# Side-chain substitutions in a nanobody against a Halomonas head-tail joining protein

The target is a head-tail joining protein from Halomonas, or possibly one domain of it: MSFSDLSDRLDEAVMEHLADTQSGTYTPATGDPVTLPVIVERDVERTVGGYQGTVVERRTELSVLLADLPDAKRGETITVGSDTWVLETPLANDGRWITWKVKPERP

The starting nanobody, numbered sequentially along its chain: EVQLVESGGGLVQAGGSLRLFCAASGFTISDYLIAWLRQAPGKRREWVALIRKNGSTAYADSVKDRFTISRDNAKNTVSLQMNSLKPEDTAIYFCARFDPGEGILWGQGTQVTVSS

Predicted starting complex, target first:
């Protein structure tokens, strides 16, 4: 009764039409890489600070299903196409999706 | 407070048209994916149409070419134009807001009844 009610949310429609959902490869600190669907949103502008010194932050956000990646840690990487993203800060978690602030990996 | 409110439902004859509206309060509607879903008596809620942050749209096969979803950022609303209505379209129509990690916000729904 409980989780089946939550899966009646928009998840079916969103998953079908997140055509932007790409195949990503998570590389843990230990263990084998894992392939999973990811949503990457580049150049997201967020307001931070909240005073006269309010700053617009441009950042990349990366979202995954918790069922696919329950234990991801800061500093680990997810590769999507030719881009490798380093997990920085969890930004949001609704119990099904988790969204991370990410930065590009630099050689 | 943060909410979605549907309006525009009603009774219409088969072959007719109806336009539904979904008004957002407390957030900017274009920052989110917005979808219309419907639930007919005795059936599971099913997806109808969606509009993404970037404005692209998608439709369930059962409503494709008959329904059009659109967004008016100035009015902070999403609408669903429903043409060529059939008795099978009779349902409570809900709008919903989605963004990963923020859960789903549901409206209370608006009844659409299509008489034959």
């Amino acid at each position: 009764m409980s989780f089946s009610d939550l899966s009646d949310r928009l998840d079916e429609a969103v998953m079908e039409h997140l055509a932007d959902t790409q195949s990503g490869t998570y590389t843990p600190a230990t263990g084998d890489p894992v392939t999973l669907p990811v949503i990457v949103e580049r150049d997201v502008e967020r307001t931070v600070g909240g005073y006269q010194g309010t700053v617009v932050e441009r950042r990349t956000e990366l979202s995954v299903l918790l069922a696919d990646l329950p234990d991801a840690k800061r500093g680990e990487t997810i590769t999507v196409g030719s881009d490798t993203w380093v997990l920085e800060t969890p930004l949001a978690n609704d119990g099904r999706w988790i969204t991370w602030k990410v930065k590009p990996e630099r050689p | 407070e943060v909410q979605l409110v549907e309006s525009g439902g009603g009774l219409v004859q088969a072959g007719g048209s109806l336009r539904l509206f979904c008004a957002a309060s407390g957030f900017t509607i274009s920052d989110y994916l917005i979808a219309w879903l419907r639930q007919a008596p005795g059936k599971r809620r099913e997806w109808v149409a969606l509009i993404r942050k970037n404005g692209s749209t998608a439709y369930a096969d059962s409503v494709k070419d008959r329904f059009t979803i659109s967004r008016d950022n100035a009015k902070n609303t999403v609408s669903l134009q429903m043409n060529s209505l059939k008795p099978e379209d009779t349902a409570i129509y809900f709008c919903a807001r989605f963004d990963p990690g923020e859960g789903i916000l549901w409206g209370q729904g608006t009844q659409v009844t299509v008489s034959s």

None of these binders has been made or assayed, so every structure and every effect on binding is a prediction.

## 1. Ala96Ser, Phe98Trp and Ile104Asn

Together, these substitutions in the binder's CDR3 loop are predicted to impair binding. Two add polarity and one enlarges an aromatic ring. Neither this design nor the starting sequence docks reliably, so contacts cannot explain the difference. The starting sequence remains the parent sequence.

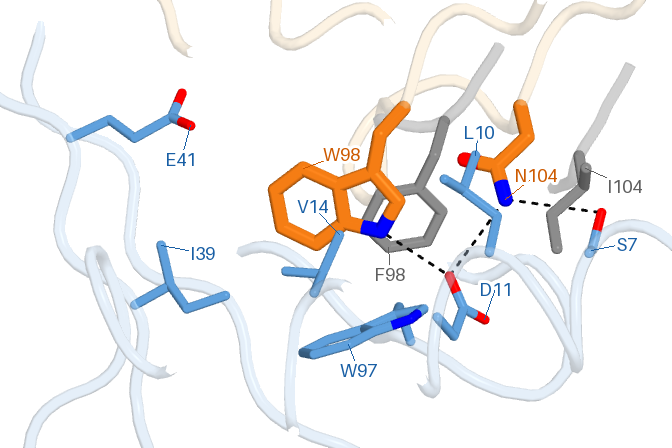
Phe98Trp and Ile104Asn near target Leu10, Ile39 and Trp97, with old side chains in gray, new ones in orange and target residues in blue. In every panel, a dashed line is a polar contact in that particular model; the text follows the consensus of the predictions, so the two can differ.

## 2. Asp31Ser

Asp31Ser, in CDR1, is predicted to leave binding about the same. It removes a negative charge, but the binder's placement is uncertain with either residue. The substitution is not kept.

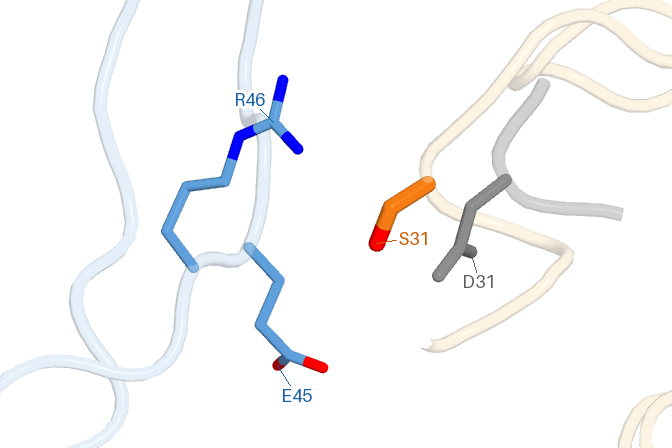
Asp31Ser with target Glu45 and Arg46.

## 3. Phe98Trp, Asp99Ser and Ile104Val

With these CDR3 substitutions, the design is expected to be a stronger binder. A defined binding position now emerges. Trp98 lies against target Ala19, Ile39 and Trp97, Val104 meets target Leu10, and Ser99 only grazes target Asp94.

A broad indole ring plausibly suits this hydrophobic surface. However, Trp98 is also present in design 1, so it does not guarantee a gain, and no single substitution can take the credit. All three enter the parent sequence.

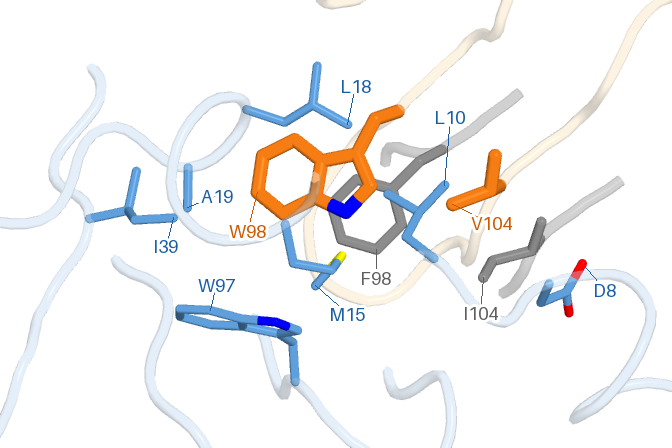
Phe98Trp and Ile104Val among target Leu10, Ala19, Ile39 and Trp97.

## 4. Ala35Val

Ala35Val, at the end of CDR1, is predicted to be tolerated, with no clear benefit. Alanine makes marginal contact with target Leu18, whereas valine rests against Leu10 in the same helix. Binder Arg45 also reaches target Leu6, and binder Arg52 hydrogen-bonds to the backbone of target His17. Extra contacts need not mean a better design, and Ala35 stays.

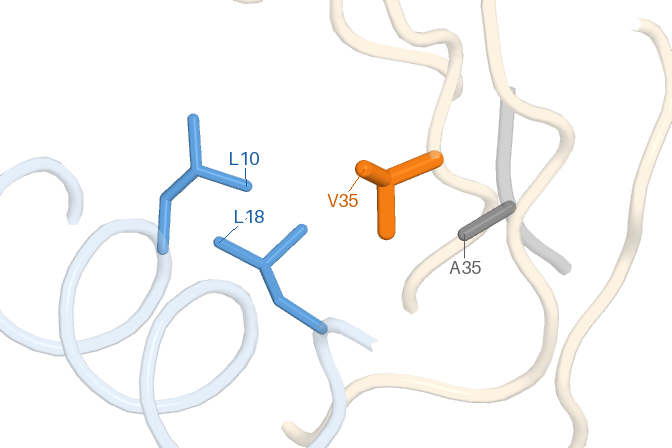
Ala35Val with target Leu10 and Leu18.

## 5. Pro100Leu

Replacing CDR3 Pro100 with leucine is predicted to be severely damaging. Proline nestles against target Ile39, Ser63 and Trp97, while its backbone hydrogen-bonds to target Thr99. With leucine, no reliable complex is found. Both residues are hydrophobic, so proline's compact ring and restraint of the backbone may be what matter. The parent sequence is unchanged.

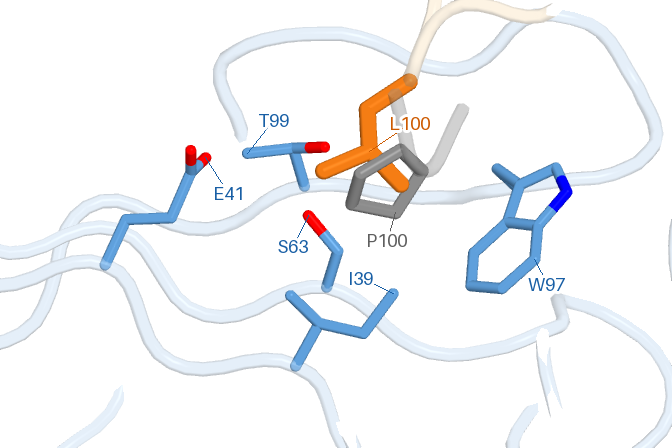
Pro100Leu beside target Ile39, Ser63, Trp97 and Thr99.

## 6. Gly103Val

The design carrying Gly103Val in CDR3 is expected to be a much weaker binder. The glycine backbone hydrogen-bonds to target Asp94, but the valine design has no dependable placement. Glycine can adopt backbone angles that a branched residue resists, and this loop may need that freedom. Gly103 stays.

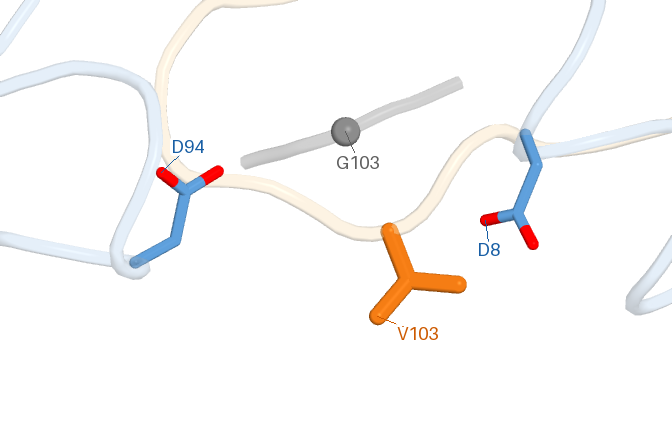
Gly103Val with target Asp8 and Asp94.

## 7. Asp31Arg, Pro100Ala and Gly103Ser

This combination is predicted to impair binding greatly. Binder Asp31 has no consistent partner in the parent sequence, whereas Pro100 and Gly103 make the contacts just described. After substitution, the docking becomes uncertain. Even small replacements may disturb CDR3, although their effects cannot be separated from the charge reversal in CDR1. None is kept.

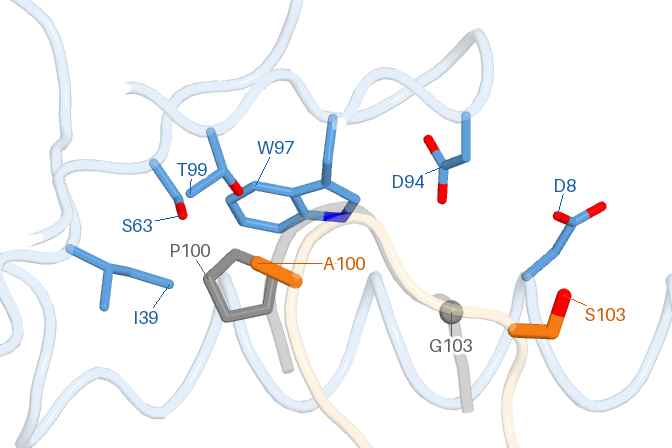
Pro100Ala and Gly103Ser near target Ile39, Asp94, Trp97 and Thr99.

## 8. Gly101Glu

Gly101Glu, also in CDR3, is predicted to be highly damaging. Glycine uses its backbone to hydrogen-bond with target Asp94, including that residue's main chain. The glutamate design cannot be placed with confidence. So close an approach probably leaves little room for a side chain, and an acidic one could also repel Asp94. Gly101 is retained.

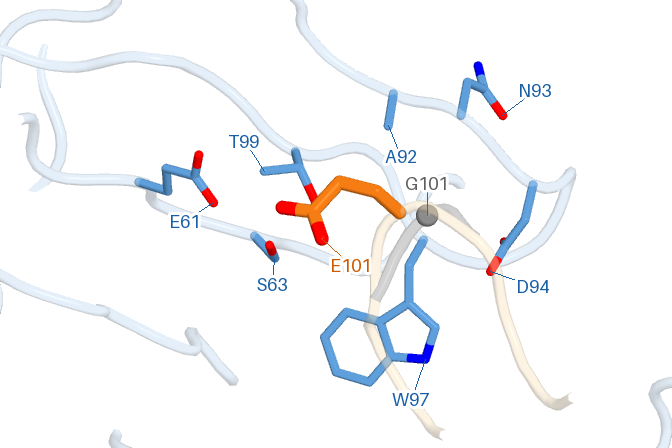
Gly101Glu, laid onto the earlier design's pose, near target Glu61, Asn93, Asp94 and Trp97.

## 9. Glu102Tyr

Glu102Tyr in CDR3 is predicted to improve binding. Glutamate contributes only a backbone hydrogen bond to target Asp94. Tyrosine lies against target Arg46, Glu61, Ala92 and Thr99 and hydrogen-bonds to Glu61. Its ring can cover this strand surface while its hydroxyl serves a carboxylate that glutamate would tend to repel.

The binder also shifts, bringing its Leu33, Arg45 and Trp106 against target Val14, Leu6 and Phe3, respectively, so the benefit may not be wholly local. Tyr102 joins the parent sequence.

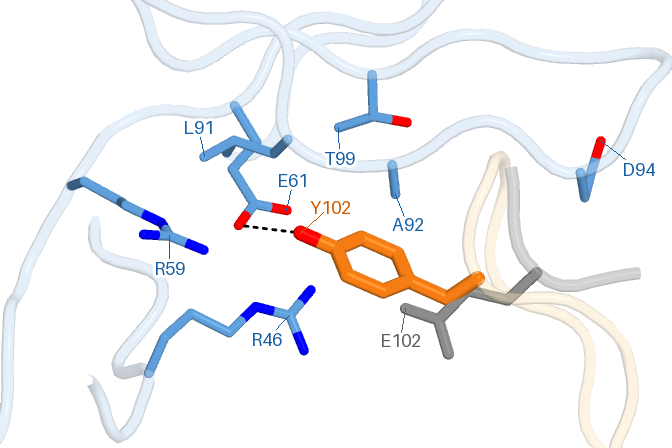
Glu102Tyr among target Arg46, Glu61, Ala92 and Thr99.

## 10. Tyr32Trp, Lys53Val and Ala58Lys

A design with these substitutions, one in CDR1 and two in CDR2, is expected to be a far stronger binder. Trp32 settles against target Arg46, which tyrosine only brushes; a large aromatic face is a good partner for arginine. Val53 gives up lysine's salt bridge to target Glu41 and only skims Glu41 and Val44. Lys58 lightly touches target Leu18, where alanine sits against His17.

The binder moves again. Its Thr28 and Asp31 now engage the target strand at Val44 and Glu45, while contacts with target Leu6, Ala13 and Val14 are lost. The new CDR1 contacts may outweigh these losses, but the substitutions are not separated here. All three are carried forward.

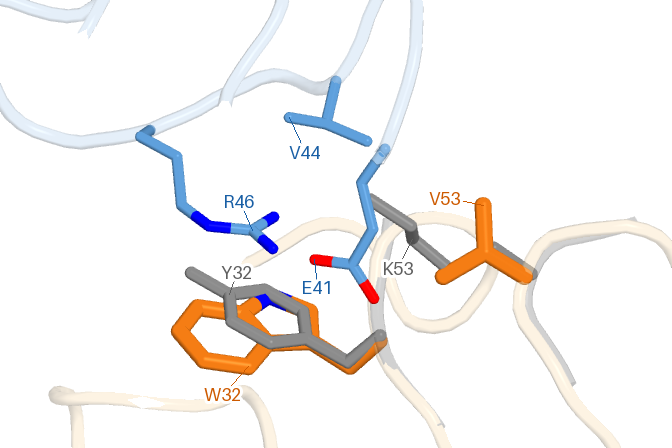
Lys53Val and Tyr32Trp with target Glu41, Val44 and Arg46, the old binder laid onto the new pose.

## 11. Leu33Ile

Although conservative, Leu33Ile in CDR1 is predicted to impair binding. Leucine contacts target Met15 and Ala19, but isoleucine keeps only Ala19. Binder Ala96 also loses target Met15, and binder Trp98 loses target Ile39. Branching nearer the backbone seems to fit this hydrophobic cluster less well, and Leu33 stays.

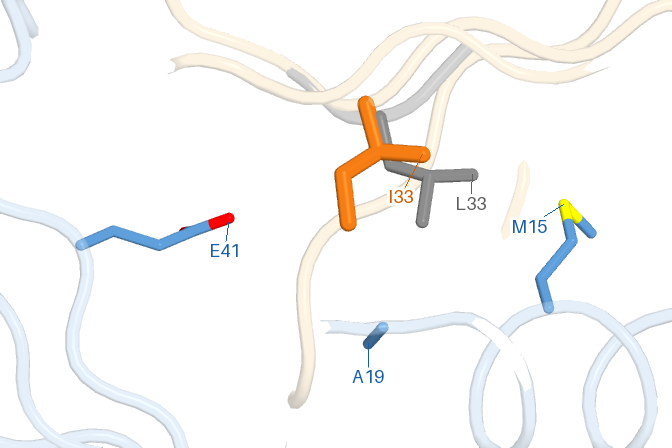
Leu33Ile with target Met15 and Ala19.

## 12. Asp31Ser

In the current parent sequence, Asp31Ser is predicted to be advantageous. Aspartate forms a salt bridge with target Arg58 but also sits close to the like charge of target Glu45. Serine has neither interaction, yet preserves the packing with Val44 and Glu45 and the hydrogen bonds to the Glu45 backbone and Arg46. Binder Thr28 and Val53 gain packing with target Glu45 and Glu41, respectively.

Relieving the repulsion appears to be worth more than the salt bridge. The same substitution makes little difference in design 2, perhaps because CDR1 has no settled position there. Ser31 is kept.

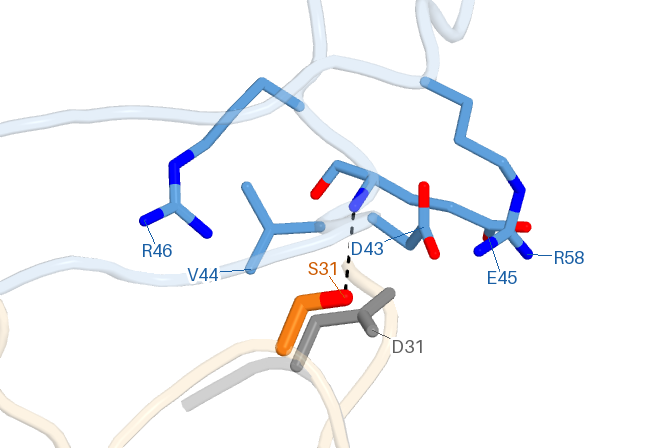
Asp31Ser beside target Val44, Glu45, Arg46 and Arg58.

## 13. Leu33Lys

A large loss of binding is predicted for Leu33Lys. Lysine abandons leucine's contacts with target Met15 and Ala19, instead forming a salt bridge with Asp20 and a hydrogen bond to the Leu18 backbone. Binder Arg52 and Gly101 gain polar contacts too, but binder Thr28, Ala35 and Leu37 lose packing with target Glu45, Met15 and Asp11, respectively.

As with isoleucine, the weaker prediction accompanies lost contact with Met15, and the polar gains apparently cannot compensate. Leu33 is retained.

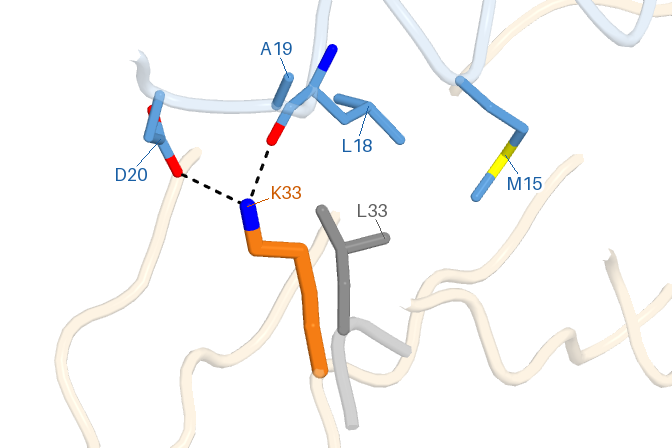
Leu33Lys among target Met15, Leu18, Ala19 and Asp20.

## 14. Trp32Leu

With Trp32Leu in CDR1, the nanobody is expected to be a much weaker binder. Leucine contacts target Glu41 in place of Arg46. Binder Thr28 lets go of target Glu45, and binder Ser31 loses its packing with target Val44, although binder Glu1, Gly26 and Leu33 find new contacts.

This suggests that the indole helps hold CDR1 along the target strand, and supports a role for Trp32 in design 10. The parent sequence keeps tryptophan.

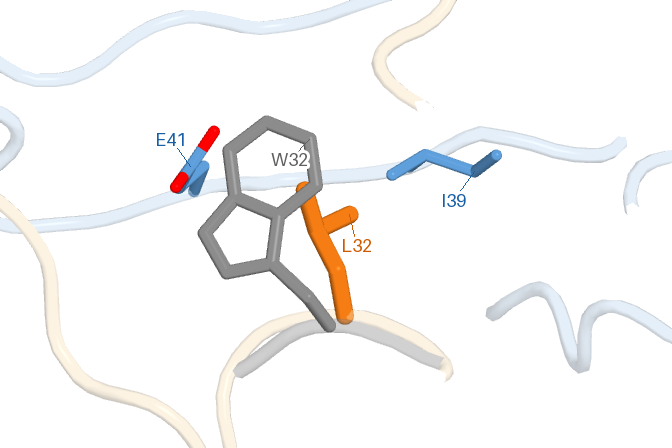
Trp32Leu with target Ile39 and Glu41, the old binder laid onto the new pose.

## 15. Asn54Gln

Lengthening this CDR2 side chain with Asn54Gln is predicted to be tolerated, leaving binding much as before. Asparagine hydrogen-bonds to target Asp20, while glutamine only grazes Asp20, Val40 and Glu41. Binder Arg52 gains a salt bridge to Asp20, and binder Gly101 a backbone hydrogen bond to target Asp94, which may offset the loss. Asn54 stays.

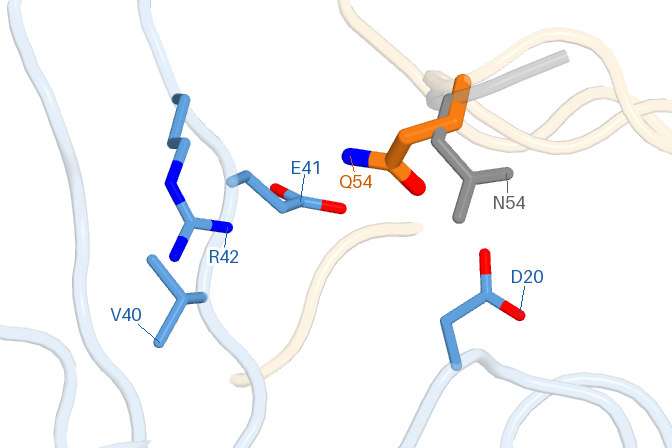
Asn54Gln near target Asp20, Val40 and Glu41.

## 16. Ser99Asn, Gly101Lys and Tyr102Leu

These CDR3 substitutions are predicted to impair binding severely. In the parent sequence, Ser99 hydrogen-bonds to target Glu41 and Arg46, and Gly101 lies lightly against the region around target Asp94. Tyr102 hydrogen-bonds to target Arg59 and Glu61 and rests on Glu61 and Ala92.

The substituted design has no trustworthy binding position. Leucine lacks tyrosine's hydroxyl, and lysine or asparagine may crowd the loop, but the individual effects are unresolved. None is adopted.

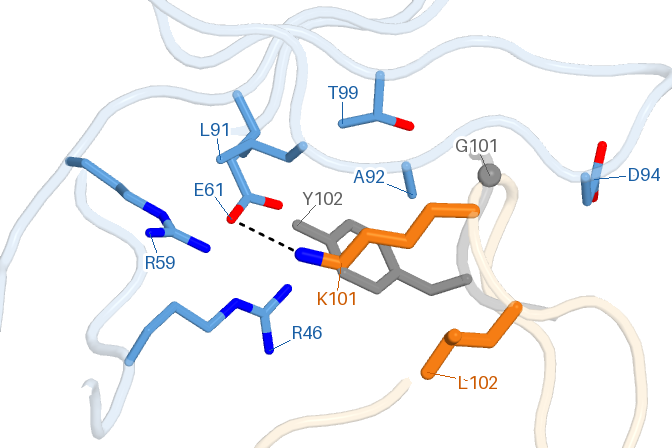
Tyr102Leu and Gly101Lys near target Arg59, Glu61, Ala92 and Asp94.

## What the predictions favor

The best design overall is design 12: EVQLVESGGGLVQAGGSLRLFCAASGFTISSWLIAWLRQAPGKRREWVALIRVNGSTKYADSVKDRFTISRDNAKNTVSLQMNSLKPEDTAIYFCARWSPGYGVLWGQGTQVTVSS

It carries Asp31Ser, Tyr32Trp, Lys53Val, Ala58Lys, Phe98Trp, Asp99Ser, Glu102Tyr and Ile104Val. It is expected to be a far stronger binder than the starting sequence, and its interface is modelled with confidence.

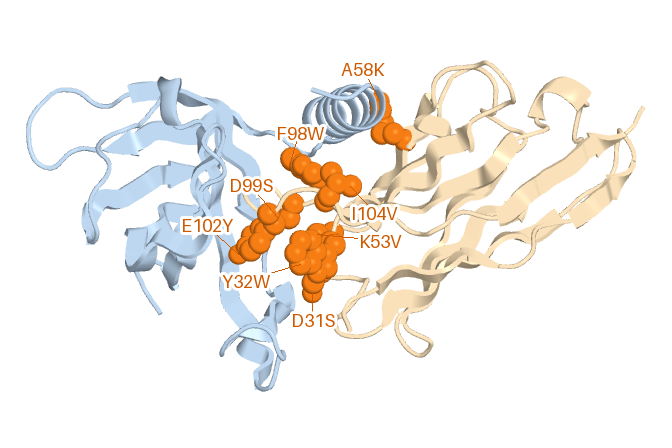
The final complex, with the target in pale blue, the binder in pale orange and side chains that differ from the start as orange spheres.

Along the target helix, the predictions favor close-fitting hydrophobic side chains. Binder Leu33, Ala35, Ala96, Trp98, Val104 and Trp106 surround target Met15, while binder Trp47 and Leu50 cover target Leu18. Framework Arg45 adds salt bridges to target Asp8 and Asp11.

On the target strands, they favor aromatic rings alongside small, neutral hydrogen-bonding residues. Binder Trp32 covers target Arg46, and binder Tyr102 pairs with target Arg59 and Glu61. Binder Thr28 and Ser31 engage target Glu45, while binder Ser99 links target Glu41 and Arg46. CDR3 appears to need Pro100 against target Ile39 and Trp97, with glycine at binder positions 101 and 103.

The predictions argue against replacing that proline or those glycines, against an aliphatic residue such as leucine at binder position 32, and against early branching or a positive charge at position 33. They also disfavor acidic side chains beside target Glu45 or Glu61, and salt bridges gained at the cost of packing around target Met15.